# Antibody Fv variants against a HicB-like antitoxin

A lone tryptophan, set among leucines and glutamates on a helix, marks this site on a bacterial HicB-like antitoxin domain-containing protein. Neighboring strands complete the surface facing the binder, an antibody Fv. All structures here are computed, and every verdict on binding is a prediction from a modeled interface, not a measurement.

Target sequence: MKSTNTILHYYAIFDPALEGGYNVVFPSFPGCVTFGRTFEEAKIKAREVLELWIEELLQEGQDVPLYFHHPIVDEIEIKSPQKINDRLCVR

Starting binder: VH: QVQLVQSGAEVKKPGASVKVSCKASGYTLTSALMNWMRQAPGQGLEWMGWISLSSGKTKYADKFQGRVTFTLDTSISTAYMELSRLRSDDTAVYYCARFSLVSPNNQYWGQGTLVTVSS VL: DVVMTQSPLSLPVTLGQPASISCRSSQSFNHFLAKAFIHWYLQKPGQSPQLLIYKLSKRKSGVPDRFSGSGSGTDFTLKISRVEAEDVGVYYCMQSLNVQLTFGQGTKLEIK

Here is the predicted structure of the unmutated complex.
Amino acid sequence: MKSTNTILHYYAIFDPALEGGYNVVFPSFPGCVTFGRTFEEAKIKAREVLELWIEELLQEGQDVPLYFHHPIVDEIEIKSPQKINDRLCVR
Amino acid sequence: QVQLVQSGAEVKKPGASVKVSCKASGYTLTSALMNWMRQAPGQGLEWMGWISLSSGKTKYADKFQGRVTFTLDTSISTAYMELSRLRSDDTAVYYCARFSLVSPNNQYWGQGTLVTVSS
Amino acid sequence: DVVMTQSPLSLPVTLGQPASISCRSSQSFNHFLAKAFIHWYLQKPGQSPQLLIYKLSKRKSGVPDRFSGSGSGTDFTLKISRVEAEDVGVYYCMQSLNVQLTFGQGTKLEIK
């Protein structure tokens, strides 16, 4: 990103992929996604795609969400709706 | 209505360079990536890289790194692709295409530019 | 680099019959990421390529509903429910992960 001193902050979610690496999403930008084979690569790719995404929104005169929401990440427990015989979570 | 109009066909000798232009018309603002692809005779599409139309940032496919340069002249709404040290297997139709990340439904392709590299 | 492998490379079809084109990627994204990065193009004879399907299954504006895309993991499919004469051309799958694009080799669809 060129020619500004403004620093923007957004949350990214790094979701480990089954075959290794991380899937990356941005809660503030539905559809803005990427992937890296390592966490460090994923951070680099995340910055790149986010910059390009915001660049496009600004050029089109679209609203860029400001940082107003702090996502809460929590664990939700449930009783299994049916008996688990193995590998229910292998997906 | 957006149109991408590319420069005309070129014949080059091995070792030379070629510079293909891609002029946008039908709008004054553009956001997105100008992608460059090529297609050798009878073969498939090959991506060469992109240039951001707003920032001028580039990404080049590894195969072309060091031989290709993308530039912009925003005053005339024109993107350029220059390929150096040409060889006979660079003979292809070269395409520019404007891709949107946010709205992928919005894509525009140039008509293609035939570049022939022969002795 | 992510490699996209299409089959078949040549597809002769009788008018009005269904057609199916397969594309396999060298990298797997088994979740919603597969739905973000897979696209299909048609290049009609003598024309520039045109976007047909994007984000795995979404039709570009003006594309008839006889075209559909699907798939998961590493295996993706373009289907045409009833082939018409205007469908002749070369079909390409394309992946766009990390804003690095890779096309399949192409599938030439012809009318028998």

Binder residues are labeled heavy or light, and numbering runs sequentially along each chain.

## Round 1: heavy Leu101Ala

With heavy Leu101Ala in place, the binder appears in the model to fall far short of the starting design. In CDR-H3, the leucine rests against target Leu52 and Trp53 and makes a backbone hydrogen bond to target Glu56. The alanine variant cannot be placed reliably, perhaps because a methyl group covers too little of this hydrophobic patch. The start remains the current lead.

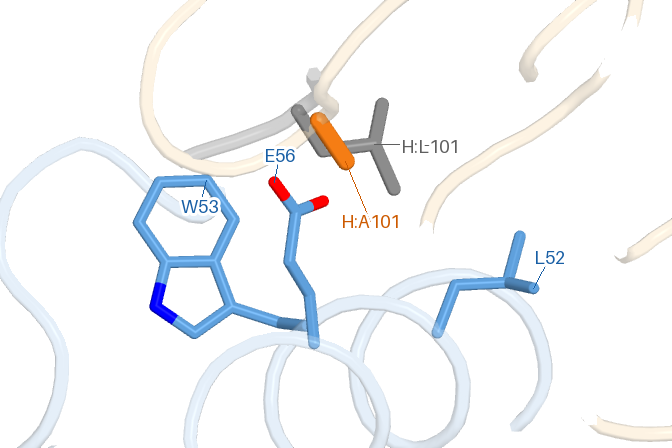
Heavy Leu101Ala beside target Leu52, Trp53 and Glu56, with the old side chain gray, the new one orange and target residues blue. Only one of the repeated predictions is pictured each time, with dashes for its possible hydrogen bonds; the text follows the consensus of the predictions, so the two can differ.

## Round 2: heavy Ser31His, light Phe29Tyr

Pairing heavy Ser31His with light Phe29Tyr has a neutral predicted influence on binding. The CDR-H1 serine only grazes target Glu56, Gln59 and Glu60, whereas histidine settles against target Glu55, Glu56 and Gln59. Neither ring at light 29, in CDR-L1, holds a lasting contact. The closer packing brings no evident gain, and both changes are dropped.

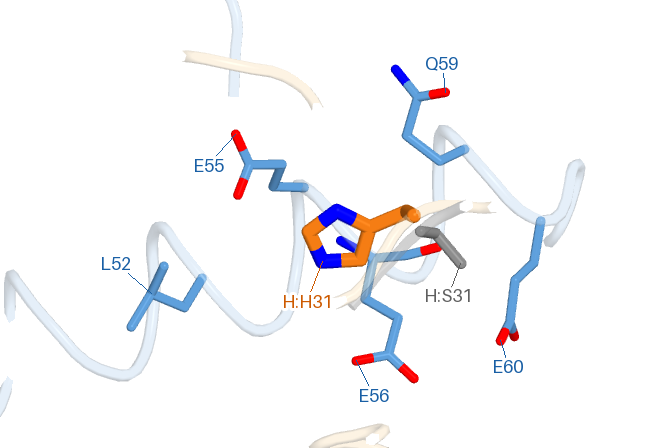
Heavy Ser31His near target Glu55, Glu56, Gln59 and Glu60.

## Round 3: light Phe29Ile

As a variant of the current lead, light Phe29Ile is expected to bind about equally well. Neither side chain engages the target consistently, which probably explains the indifference. Phenylalanine stays.

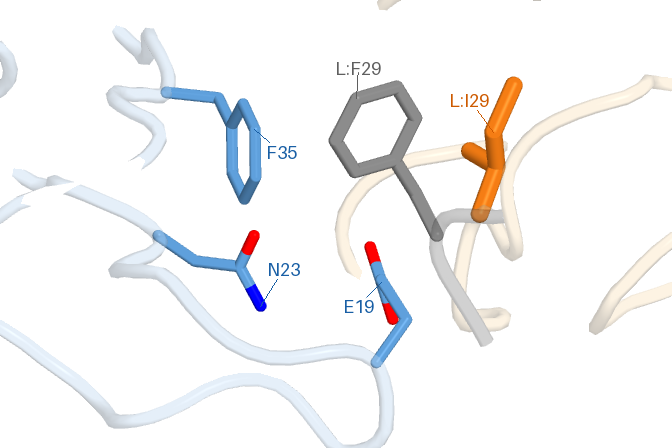
Light Phe29Ile with target Glu19, Asn23 and Phe35.

## Round 4: heavy Val102Tyr

Heavy Val102Tyr probably impairs binding, by the model's estimate. This CDR-H3 valine nestles against target Trp53, Glu56 and Leu57, with a backbone hydrogen bond to that glutamate. The tyrosine variant yields no trustworthy structure, so a poor fit for its rigid ring is only an inference. Valine is retained.

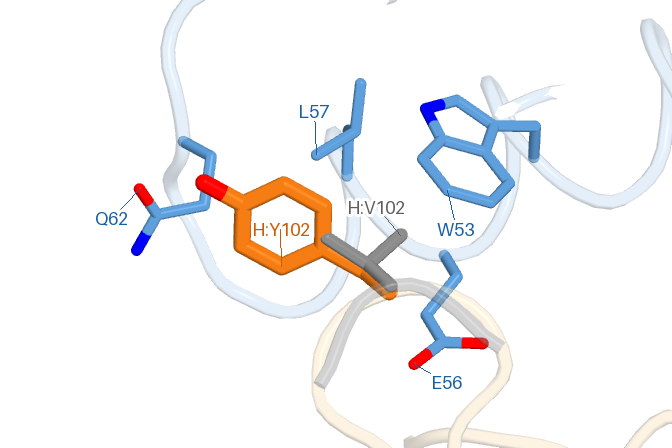
Heavy Val102Tyr beside target Trp53, Glu56, Leu57 and Gln62.

## Round 5: heavy Trp50Ile, heavy Ser100Tyr

The model says heavy Trp50Ile with heavy Ser100Tyr leaves the interface about as strong as before. In CDR-H2, isoleucine scarcely reaches target Leu52, where tryptophan packs. In CDR-H3, tyrosine trades serine's hydrogen bond to target Glu56 for packing.

The binder shifts, adding contacts from heavy Ser55 to target Glu55 and heavy Lys59 to target Glu48, while light Phe32 leaves target Val25. Gains and losses may cancel, and neither change is kept.

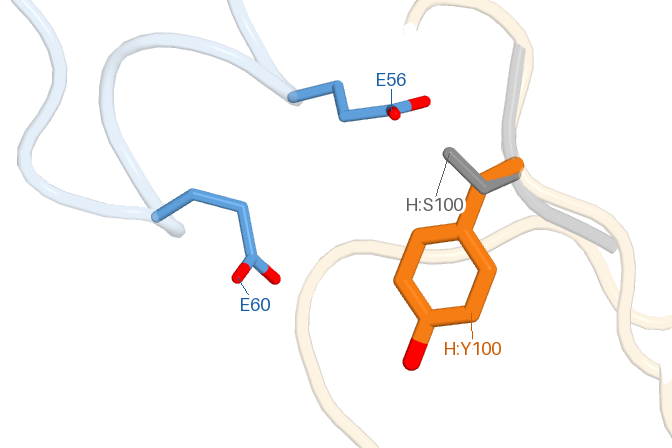
Heavy Ser100Tyr with target Glu56 and Glu60.

## Round 6: heavy Leu101Lys, light Phe37Val, light Leu97Ile

The variant with heavy Leu101Lys, light Phe37Val and light Leu97Ile looks, in prediction, neither better nor worse than the current lead. Lysine loses target Leu52 but keeps the packing on target Trp53, presumably through its long aliphatic stem, and the backbone bond to target Glu56.

Light Val37 loosens its contact with target Val33, while light Ile97 extends from target Phe35 to Val33 and Thr34 as well. The binder repositions, and light Ser28 gains a backbone hydrogen bond to target Glu19. None of the changes carries forward.

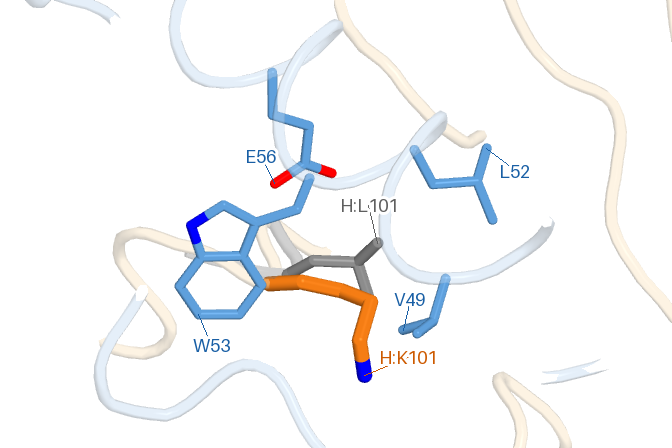
Heavy Leu101Lys beside target Val49, Leu52, Trp53 and Glu56.

## Round 7: heavy Ser52Leu, heavy Ser55Thr

With heavy Ser52Leu and Ser55Thr in place, the modeled binder appears to match the current lead. Both CDR-H2 serines donate hydrogen bonds to target Glu55. The new leucine instead lies against target Leu52 and Glu55, and threonine merely brushes the glutamate. Added packing may offset the lost bonds. The serines stay.

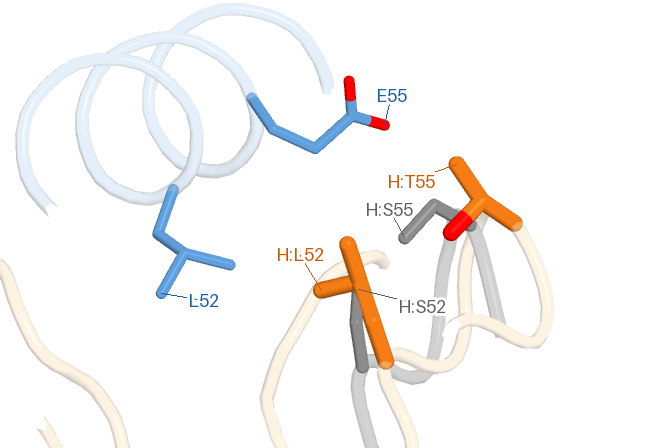
Heavy Ser52Leu and Ser55Thr with target Leu52 and Glu55.

## Round 8: heavy Ala32Gly

Heavy Ala32Gly, within CDR-H1, is predicted to favor binding. Both residues only skim target Glu56, so direct contact does not explain the gain. Elsewhere, heavy Thr30 now meets target Gln59, and light Ser28 hydrogen bonds to target Glu19. Removing the methyl group may let the loop settle more comfortably on the helix. This variant becomes the current lead.

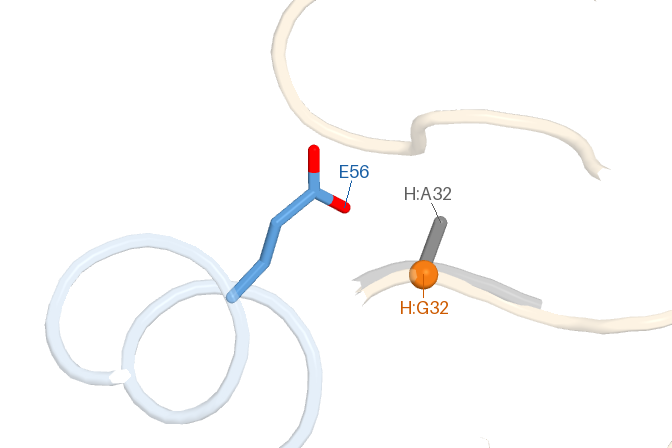
Heavy Ala32Gly near target Glu56.

## Round 9: heavy Ser100Val, heavy Leu101Gln, light Leu97Phe

As a variant of the current lead, the combination of heavy Ser100Val, heavy Leu101Gln and light Leu97Phe is a much weaker predicted binder. The original residues respectively bond to target Glu56, cover target Leu52 and Trp53, and lean on target Thr34 and Phe35.

No dependable arrangement emerges for the variant. A lost hydroxyl, a polar amide on a hydrophobic patch or a bulkier ring could each contribute, but their effects cannot be separated. All three changes are discarded.

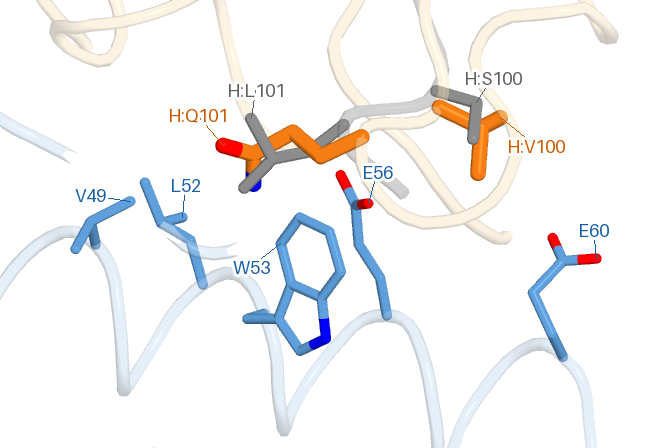
Heavy Leu101Gln and Ser100Val with target Leu52, Trp53, Glu56 and Glu60.

## Round 10: heavy Ser31Lys

Heavy Ser31Lys probably weakens binding, according to the computation. In the current lead, the serine lies against target Gln59 and Glu60 and hydrogen bonds to the latter. Lysine preserves only the packing. The salt bridge from heavy Arg98 to target Glu60 also disappears, as do both contacts gained in round 8. Despite its complementary charge, the long side chain seems to disturb this network. Serine stays.

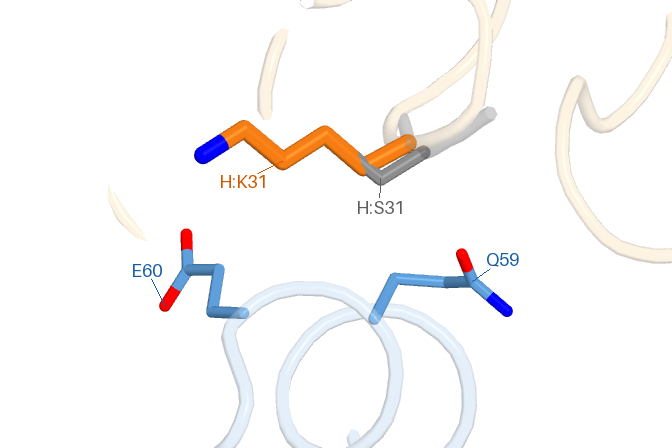
Heavy Ser31Lys beside target Gln59 and Glu60.

## Round 11: heavy Val102Arg, light Phe37Tyr, light Asn98Ser

The model says heavy Val102Arg, light Phe37Tyr and light Asn98Ser together leave interface strength essentially unchanged. Arginine retains valine's packing partners and adds a backbone bond to target Glu56 and a salt bridge to target Glu60. Tyrosine stays on target Val33, leaves Thr34 and bonds to the backbone of target Gly31.

Serine, however, gives up asparagine's hydrogen bonds to target Thr34 and Phe35 and most of its contact with target Lys45. The binder shifts, exchanging other contacts too, and the effects plausibly balance. The current lead stands.

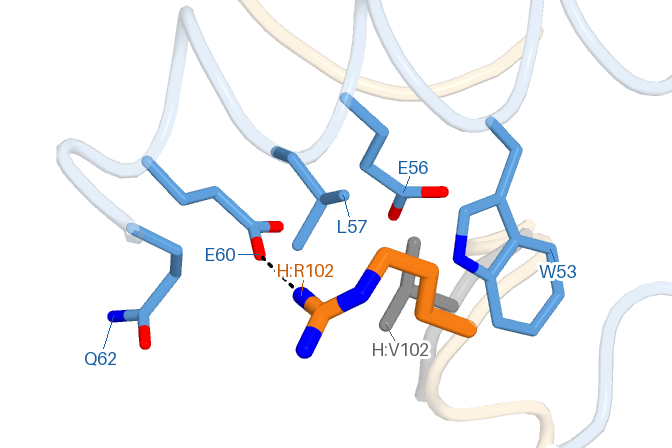
Heavy Val102Arg with target Trp53, Glu56, Leu57 and Glu60.

## Round 12: heavy Ser54Ala, light Phe32Ile

The variant with heavy Ser54Ala and light Phe32Ile looks like a better binder in the model. In CDR-H2, alanine still sits against target Glu55 and Gln59 but lacks serine's hydrogen bond to the glutamate. At light 32, neither residue has a stable target contact in this background. The contacts do not explain the gain, and neither change can take sole credit. Both enter the current lead.

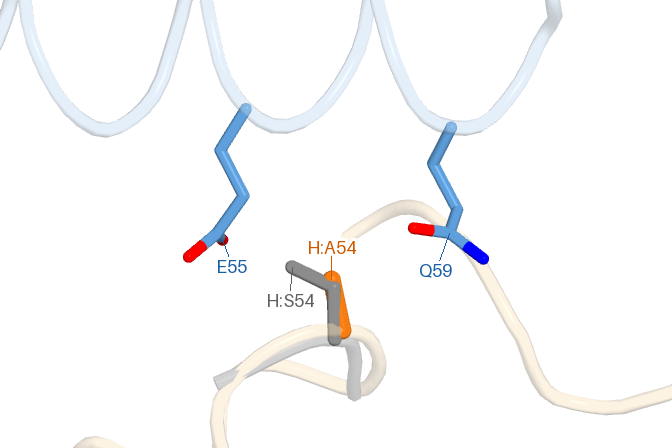
Heavy Ser54Ala beside target Glu55 and Gln59.

## Round 13: heavy Ser103Arg, light His31Glu, light Gln100Trp

With heavy Ser103Arg, light His31Glu and light Gln100Trp in place, the binder is predicted to outbind the current lead. Where the CDR-H3 serine just grazes target Glu56, arginine forms a salt bridge with target Glu60. Light 31 has no persistent contact either way, and light 100 loses a faint one with target Lys45. Charge pairing is a plausible cause, though no variant isolates it. All three changes are kept.

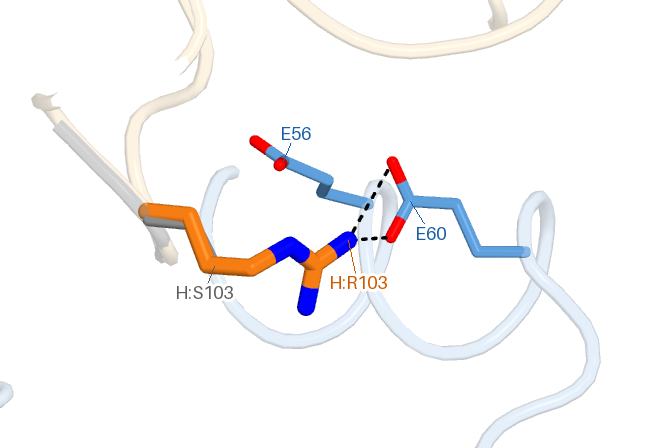
Heavy Ser103Arg with target Glu56 and Glu60.

## Round 14: heavy Gly32Gln

Heavy Gly32Gln, within CDR-H1, disfavors predicted binding. Glycine hardly meets target Glu56, while glutamine presses against both it and target Gln59. However, target Glu60 loses its hydrogen bond and packing with heavy Ser31 and its salt bridge with heavy Arg98. Together with round 8, this suggests that a side chain here hinders neighboring contacts. Glycine stays.

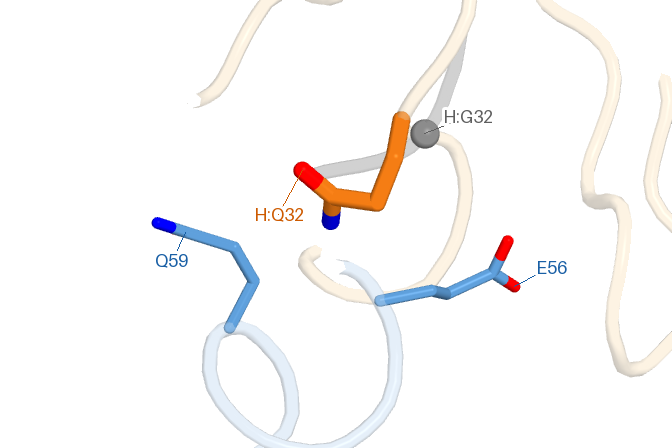
Heavy Gly32Gln beside target Glu56 and Gln59.

## Round 15: light Phe37Leu

As a variant of the current lead, light Phe37Leu is computed to be a stronger binder. Both side chains rest on target Val33, but the surrounding contacts rearrange. Light Leu33 moves from target Phe35 to Asn23, light Gln27 picks up target Phe35, and heavy Thr30 meets target Gln59. Hydrogen bonds from light Asn30 to target Asn23 and light Asn98 to the target Phe35 backbone are lost. The smaller hydrophobe may seat CDR-L1 better on the strands, and it is kept.

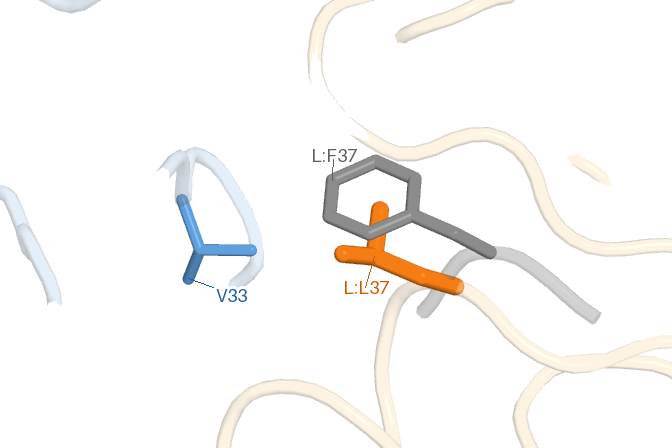
Light Phe37Leu beside target Val33.

## The resulting design

The best design overall carries heavy Ala32Gly, Ser54Ala and Ser103Arg with light His31Glu, Phe32Ile, Phe37Leu and Gln100Trp. It is predicted to bind far better than the start, and its interface is modeled with confidence.

Final binder: VH: QVQLVQSGAEVKKPGASVKVSCKASGYTLTSGLMNWMRQAPGQGLEWMGWISLASGKTKYADKFQGRVTFTLDTSISTAYMELSRLRSDDTAVYYCARFSLVRPNNQYWGQGTLVTVSS VL: DVVMTQSPLSLPVTLGQPASISCRSSQSFNEILAKALIHWYLQKPGQSPQLLIYKLSKRKSGVPDRFSGSGSGTDFTLKISRVEAEDVGVYYCMQSLNVWLTFGQGTKLEIK

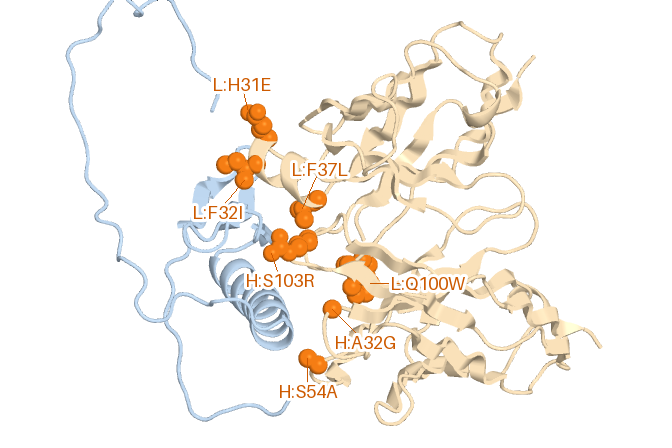
The whole final complex, with the target pale blue, the binder pale orange and side chains that differ from the start as orange spheres.

## What this target wants

The predictions favor aliphatic packing around target Trp53, supplied by heavy Leu101 and Val102. Long-stemmed lysine at heavy 101 and arginine at heavy 102 are each tolerated alongside other changes.

The helix's glutamates suit small hydrogen-bond donors and well-placed positive charges: heavy Ser52 and Ser55 for target Glu55, heavy Ser100 for target Glu56, heavy Lys59 for target Glu48, and heavy Ser31 and Arg98 for target Glu60. Heavy Arg103 may help, although its salt bridge is not among the final contacts.

On the strands, the predictions favor leucine at light 37 against target Val33, with light Leu97 and Asn98 covering target Thr34 and Phe35. At heavy 32, they prefer glycine to alanine or glutamine. They argue against alanine at heavy 101, tyrosine at heavy 102, lysine at heavy 31, and added bulk that costs the polar network around target Glu60.